# Nanobody variants against an archaeal polyketide cyclase

Target, a polyketide cyclase from Archaea: MPKLERTIDIAASQDKVWQIIDDDDNYPKWNIVVNEVTKLGEGNYFFKTNVGDITSTRIETNAPESLAATQEGSPMTSLGYILKPKGDIIEATIWTEFDDANQETILGIAGEMLLKSLKKYAEHLESGGNPDEFNKK

Starting nanobody, numbered sequentially like the target: EVQLVESGGGVVQPGGSLRLSCAASGFTSSNDAVYWYRQAAGIERELIATILLGVYPKYVDSVKGRFTISRDNSENTMYLQMNSLRAEDTGLYYCARQSLRPGAPVYWGQGTLVTVSS

Backbone model:
């Protein structure tokens, strides 16, 4: 199964970034592709997204360092985040497994886009910004 | 019957400009990636610009600041504005598109030729 990962530096505390990625109910606030969320059960979420409907099932949670989920209906069949401290900032990695090697380029770009989405919101909160004033677009 | 048609190629002097078009038909959604590739003689096709979901452009360093992706809101037409053209920009330019749905194929146009020479 093909895999890829992308990494970004985020000027925010690890706990703040962790709280963002661990809170699936709040993904529409910051995640550029997620428009709506419905909790189906513990660790099981339905997302309406710009690219179709996705059912996400959490399979690993190692707070505050890493998490992973499977994603039915997504070209990214599994997706995870890894957070590493890097001096005064955090290094966030998104990784994904996907079925179709022809989609590697677009999914790499999508991974970068998702990381930029996370960075923008995390740094907004780190600077003391109001979540209700955040414009993810 | 998905179709991509590139146009706007031609002969231009160094320092000149061209605008390439990528007209798409047969697509049911505009939520995808659009790619621009170029291929000079004797080398592999090179990805030079991408726009994801119509809002997230990305460029390779050799064209950054000179080339710009944009789109026409009236149709599924994407553009590549090429400014400050150089001899090394000569090549066959391809548009490609791919939906973000699982298993979606990459659709390719046939290419439009850009020649930069004095």
């Amino acid at each position: 199964m093909p895999k890829l990962e992308r990494t970004i530096d985020i000027a925010a505390s690890q706990d703040k970034v962790w709280q963002i990625i661990d809170d699936d109910d709040n993904y529409p606030k910051w995640n550029i592709v997620v428009n709506e969320v419905t909790k189906l059960g513990e660790g099981n979420y339905f997302f309406k997204t710009n690219v179709g409907d996705i059912t996400s099932t959490r399979i690993e949670t190692n707070a505050p360092e890493s998490l992973a989920a499977t994603q039915e209906g997504s070209p990214m069949t599994s997706l995870g985040y890894i957070l590493k401290p890097k001096g005064d900032i955090i290094e966030a990695t998104i990784w994904t497994e996907f079925d179709d090697a022809n989609q590697e380029t677009i999914l790499g770009i999508a991974g970068e886009m998702l990381l930029k989405s996370l960075k923008k919101y995390a740094e907004h909160l780190e600077s003391g910004g109001n979540p209700d004033e955040f414009n993810k677009k | 019957e998905v179709q991509l048609v590139e146009s706007g190629g031609g002969v231009v002097q160094p320092g000149g400009s061209l605008r390439l078009s990528c007209a798409a038909s047969g697509f049911t959604s505009s939520n995808d990636a659009v790619y621009w590739y170029r291929q000079a003689a004797g080398i592999e096709r090179e990805l030079i610009a991408t726009i994801l979901l119509g809002v997230y452009p990305k460029y390779v360093d050799s064209v950054k600041g000179r080339f710009t992706i944009s789109r026409d809101n009236s149709e599924n037409t994407m553009y590549l504005q090429m400014n400050s053209l150089r001899a090394e920009d000569t090549g066959l330019y391809y548009c490609a598109r791919q939906s973000l749905r699982p298993g979606a194929p990459v659709y390719w146009g046939q290419g439009t030729l850009v020649t930069v020479s004095s």

Every structure and outcome here is computed, and none rests on a binding measurement.

## The CDR3 loop

Trial 1. How does P102L in the binder's CDR3 compare with the starting design?

Result: It ranks about the same, so the start remains the current lead. Pro102 rests against target Ser74 and Pro75, whereas leucine only grazes target Pro75, Asp100 and Gln103. A new contact between binder Leu53 and target Val51 may offset the looser fit.

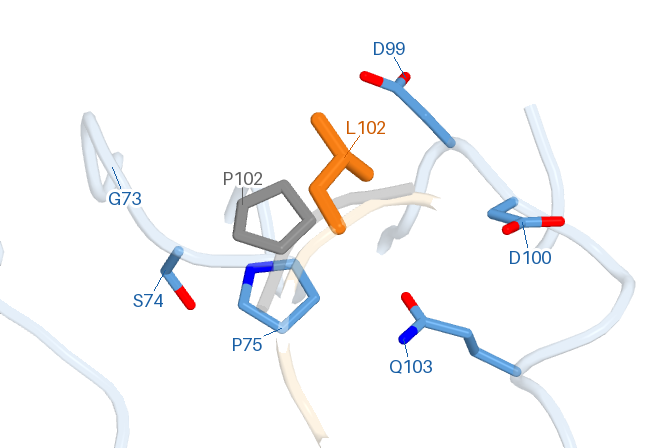
P102L, with the old side chain gray, the new one orange, and target residues including Ser74, Pro75 and Gln103 blue. Here and below, any dashes link polar atoms that lie close in one sampled model; the text counts only contacts that most of the models share.

Trial 2. What about a polar ring at the same position, P102H?

Result: Predicted affinity is essentially unchanged, and proline stays. Histidine trades the packing against target Ser74 and Pro75 for packing and a hydrogen bond with target Asp99, apparently an even exchange.

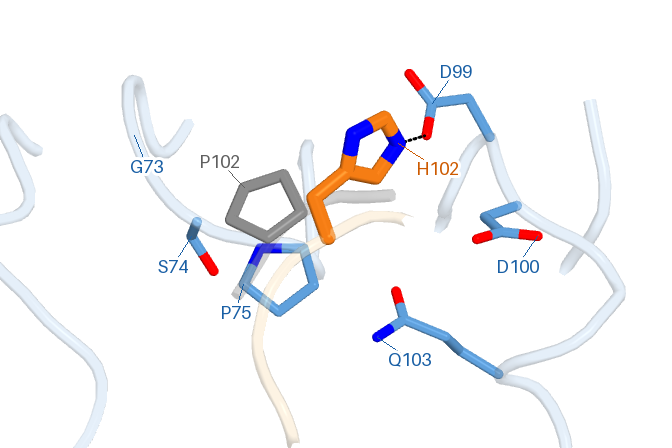
P102H with target Ser74, Pro75 and Asp99.

Trial 3. What follows when L100G removes a CDR3 side chain?

Result: Predicted affinity falls sharply. Binder Leu100 lies against target Val51 and Ile106, and the glycine variant cannot be placed reliably. Leucine probably anchors the loop by covering these two hydrophobic residues.

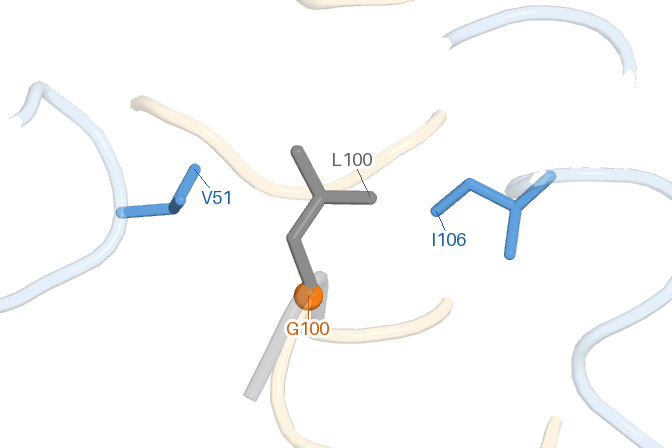
L100G laid onto the earlier design's pose, with target Val51 and Ile106.

Trial 4. How does histidine fare there, in L100H?

Result: It ranks far lower. No dependable binding arrangement emerges. Histidine has bulk, but its flat, polar ring is presumably a poor substitute for leucine against target Val51 and Ile106.

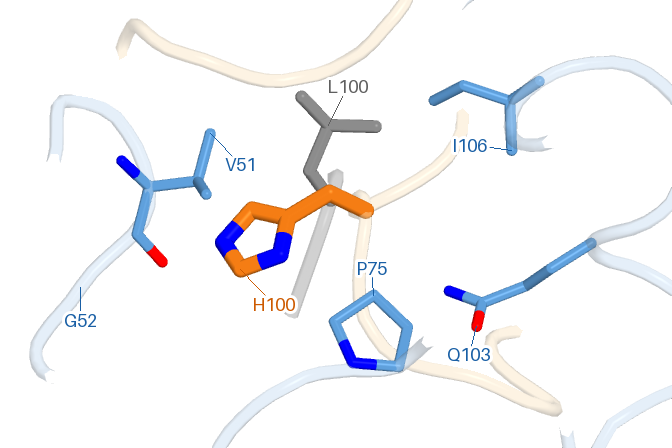
L100H laid onto the earlier design's pose, with target Val51, Gln103 and Ile106.

## CDR2 and CDR1

Trial 5. What does Y56F, which removes a hydroxyl from CDR2, do?

Result: It underperforms in silico. Binder Tyr56 leans on target Met113, while the variant's placement is uncertain. Since the ring is retained, the hydroxyl seems to matter, although the current lead's contacts do not show why.

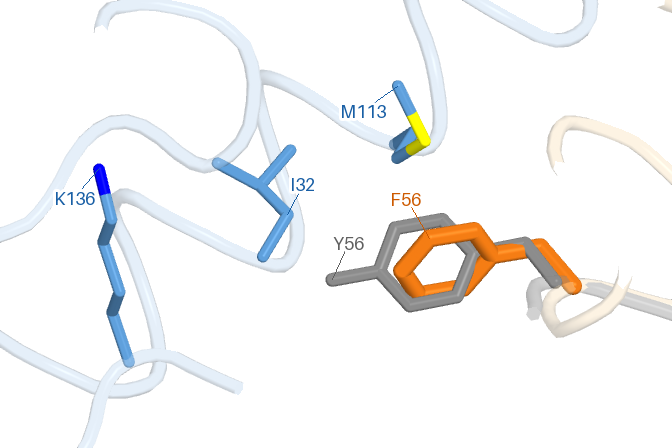
Y56F with target Ile32, Met113 and Lys136.

Trial 6. How does the shorter CDR2 side chain of L53V compare?

Result: The calculation strongly disfavors it. Binder Leu53 reaches target Met113, and with valine no convincing complex is found. Valine is hydrophobic too, so its shorter reach or its branching near the backbone may be responsible.

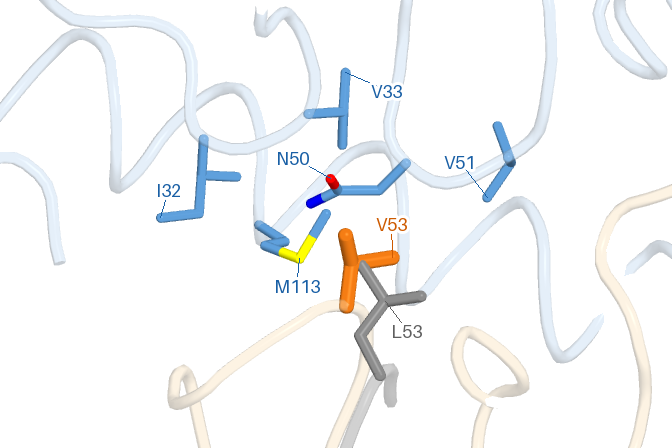
L53V with target Val33, Val51 and Met113.

Trial 7. What happens with Y35H in CDR1?

Result: It outperforms the start in silico and becomes the current lead. Binder Tyr35 presses against target Ile106, which histidine merely brushes. Reduced contact does not itself explain the gain, but the smaller ring may let neighboring loops settle more comfortably.

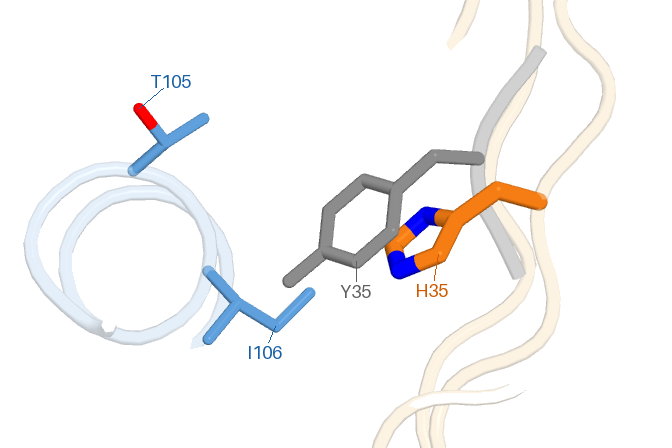
Y35H with target Thr105 and Ile106.

Trial 8. With His35 carried forward, how does a charge in CDR2, L53E, fare?

Result: By the model, it is far less likely to bind. Binder Leu53 now nestles against target Val33, Asn50 and Met113, whereas the glutamate variant has no trustworthy placement. Burying a carboxylate in this largely nonpolar patch is probably costly.

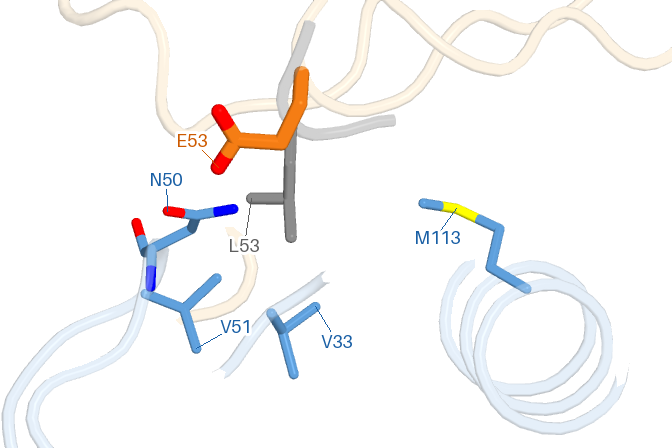
L53E with target Val33, Asn50 and Met113.

Trial 9. What is the effect of adding a hydroxyl to CDR1 through A33S?

Result: Predicted affinity drops steeply. Binder Ala33 sits against target Ile106, but serine hardly engages it. Binder Tyr56 also loses its packing with target Ile109, Met113 and Lys116, while binder Val55 picks up Met113. A polar group at this hydrophobic spot may shift the binder enough to disturb CDR2.

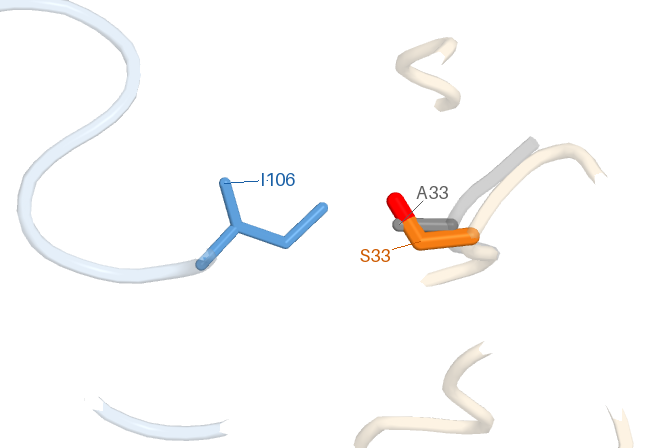
A33S with target Ile106.

## The CDR3 tip and binder Tyr56

Trial 10. How does a large aromatic residue in CDR3, P102W, compare with the current lead?

Result: It ranks much lower. Proline touches target Pro75, but tryptophan finds no lasting partner. Hydrogen bonds from binder Asn31 to the target Asn50 backbone and from the binder Arg101 backbone to target Gln103 disappear. Leucine and histidine were tolerated in the starting design, so tryptophan may simply be too large.

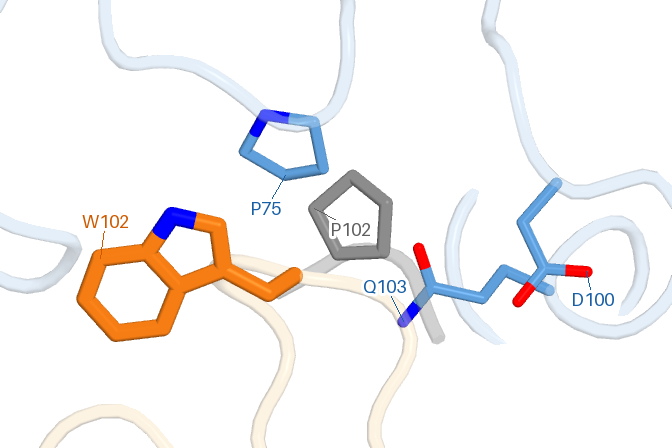
P102W with target Pro75, Asp100 and Gln103.

Trial 11. What does A104H do further along CDR3?

Result: The ranking is about level, and alanine is kept. Neither side chain makes a persistent contact with the target, which fits the lack of change.

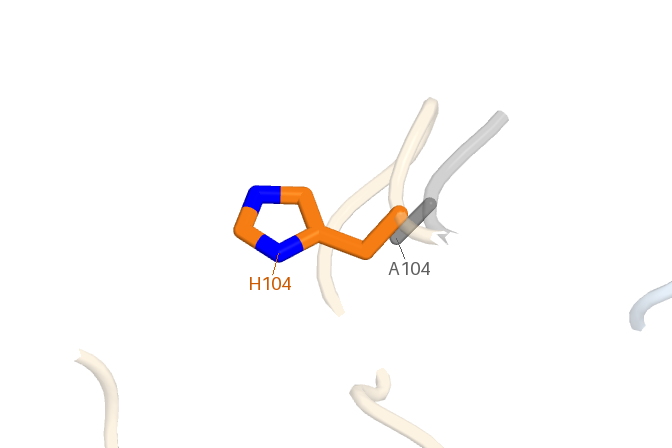
A104H, with no target residue close enough to be drawn.

Trial 12. What happens when Y56A trims the CDR2 tyrosine to a methyl group?

Result: It underperforms by a wide margin in silico. In the current lead, Tyr56 lies across target Ile109, Met113 and Lys116 and hydrogen-bonds to that lysine. Alanine only skims Met113, though binder Val55 gains contact there. Binder Leu53 also leaves target Asn50, and binder Ser99 and Arg101 lose their backbone bonds to target Gln103, suggesting that the tyrosine steadies the wider interface.

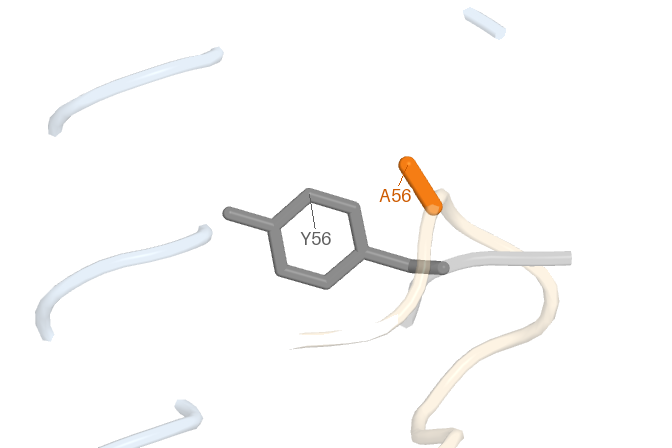
Y56A, with the old binder laid onto the new pose and no target residue near enough to draw.

## CDR3 around target Gln103

Trial 13. How does R101S, replacing a long charged side chain, fare?

Result: Predicted affinity falls. Serine keeps the backbone hydrogen bond to target Gln103 but lacks arginine's bond to the backbone of target Val51, probably because it cannot reach. Binder Asn31 also stops packing against target Asn50.

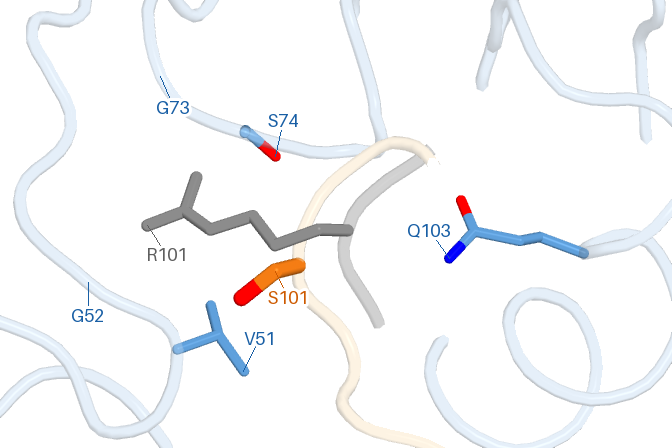
R101S with target Val51, Gly52 and Gln103.

Trial 14. What comes of Q98G near the base of CDR3?

Result: It is heavily disfavored by the calculation. Binder Gln98 rests on target Ile106, and with glycine the model cannot settle on a complex. Lost packing and a more flexible loop could both contribute.

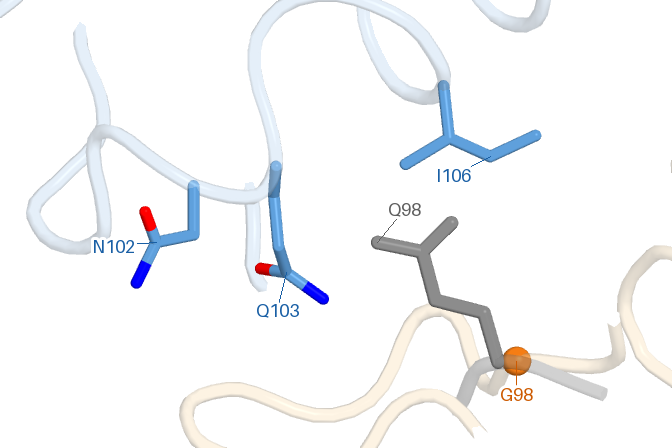
Q98G with target Asn102, Gln103 and Ile106.

Trial 15. How does L100H fare now that the binder carries His35?

Result: It ranks below the current lead. Histidine keeps leucine's contact with target Val51 but loses Ile106, and binder Asn31 loses its packing against target Asn50. New hydrogen bonds join the His100 backbone to target Gln103 and binder Gln98 to the target Asn102 backbone, yet they apparently cannot replace the hydrophobic cover.

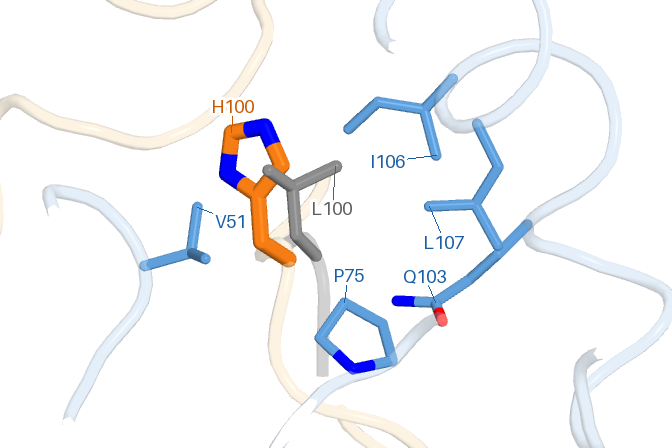
L100H with target Val51, Gln103 and Ile106.

Trial 16. What does removing a CDR3 hydroxyl through S99A do?

Result: Predicted affinity rises, and this variant becomes the current lead. Alanine retains serine's backbone hydrogen bond to target Gln103. Binder Gln98 gains a bond to the target Asn102 backbone, while binder Leu53 loses contact with target Asn50. The benefit may be indirect, arising from the shape of the loop.

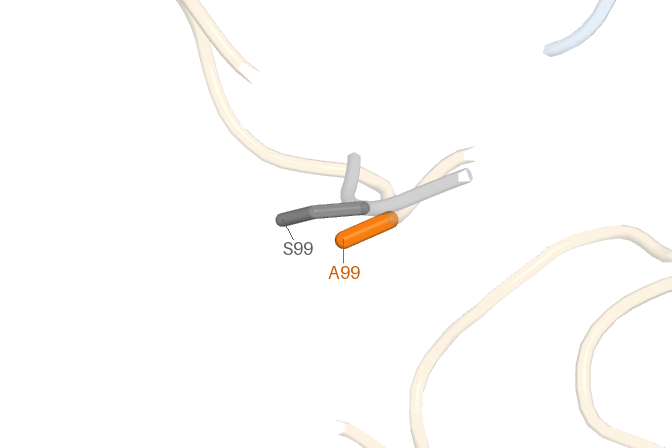
S99A, with no target residue close enough to be drawn.

Trial 17. With His35 and Ala99 in place, what is the effect of A104N?

Result: The variant is much less likely to bind, by the model. Binder Ala104 now lightly touches target Asp100 and Gln103, whereas asparagine holds no stable contact. Hydrogen bonds from binder Gln98, Arg101 and Gly103 to target Asn102, Gln103 and Asp100, respectively, are lost, although binder His35 gains packing with target Ile106 and binder Leu53 with target Asn50. Histidine was neutral here in the previous lead, so a change in loop shape seems likelier than simple crowding.

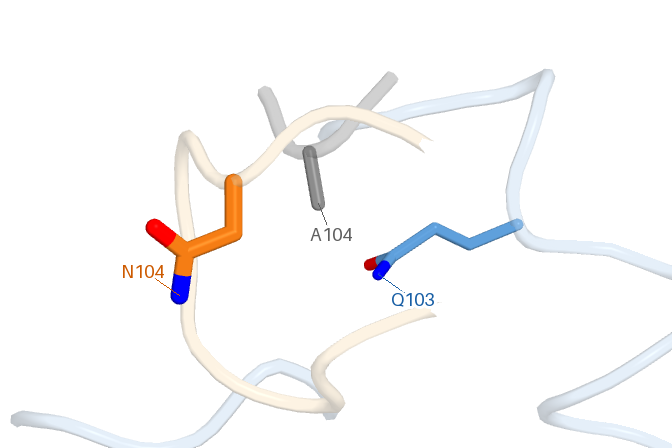
A104N with target Gln103.

## The whole interface

The best design carries the mutations Y35H and S99A: EVQLVESGGGVVQPGGSLRLSCAASGFTSSNDAVHWYRQAAGIERELIATILLGVYPKYVDSVKGRFTISRDNSENTMYLQMNSLRAEDTGLYYCARQALRPGAPVYWGQGTLVTVSS

It ranks far higher than the start, and its interface is predicted with moderate confidence.

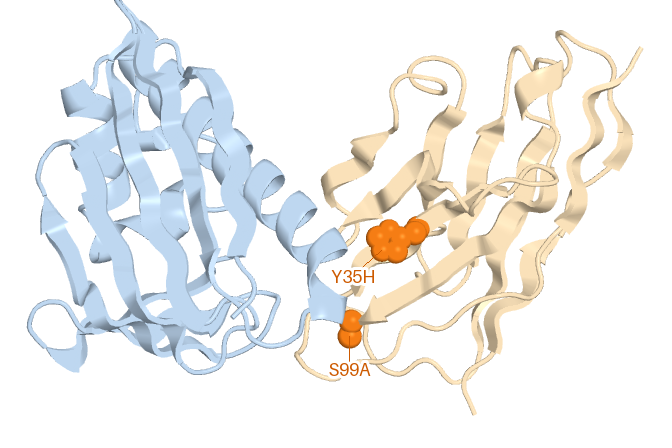
The final complex, with the target pale blue, the binder pale orange, and side chains that differ from the start as orange spheres.

The predictions favor a binder that covers target Val51 and the hydrophobic helix face formed by Ile106, Ile109, Ala110 and Met113. Around target Ile106, they prefer a small nonpolar residue at binder position 33, glutamine at 98 and leucine at 100, with histidine ranking above tyrosine at 35. In CDR2, they favor leucine at 53 and tyrosine, with both ring and hydroxyl, at 56. Binder Thr50 and Leu52 add packing, Lys58 forms a salt bridge with target Glu112, and binder Asn31 bonds to the target Asn50 backbone, though these positions were not varied.

The calculations also favor a CDR3 that keeps its hydrogen bonds to target Asp100, Asn102 and Gln103, with alanine at binder position 99 and arginine at 101. Binder positions 102 and 104 accept some changes, but tryptophan at 102 and asparagine at 104 are strongly disfavored. The other choices to avoid, by these predictions, are glycine at 98 or 100, shortened side chains at 53 or 56, and polar or charged groups at 33, 53 or 100.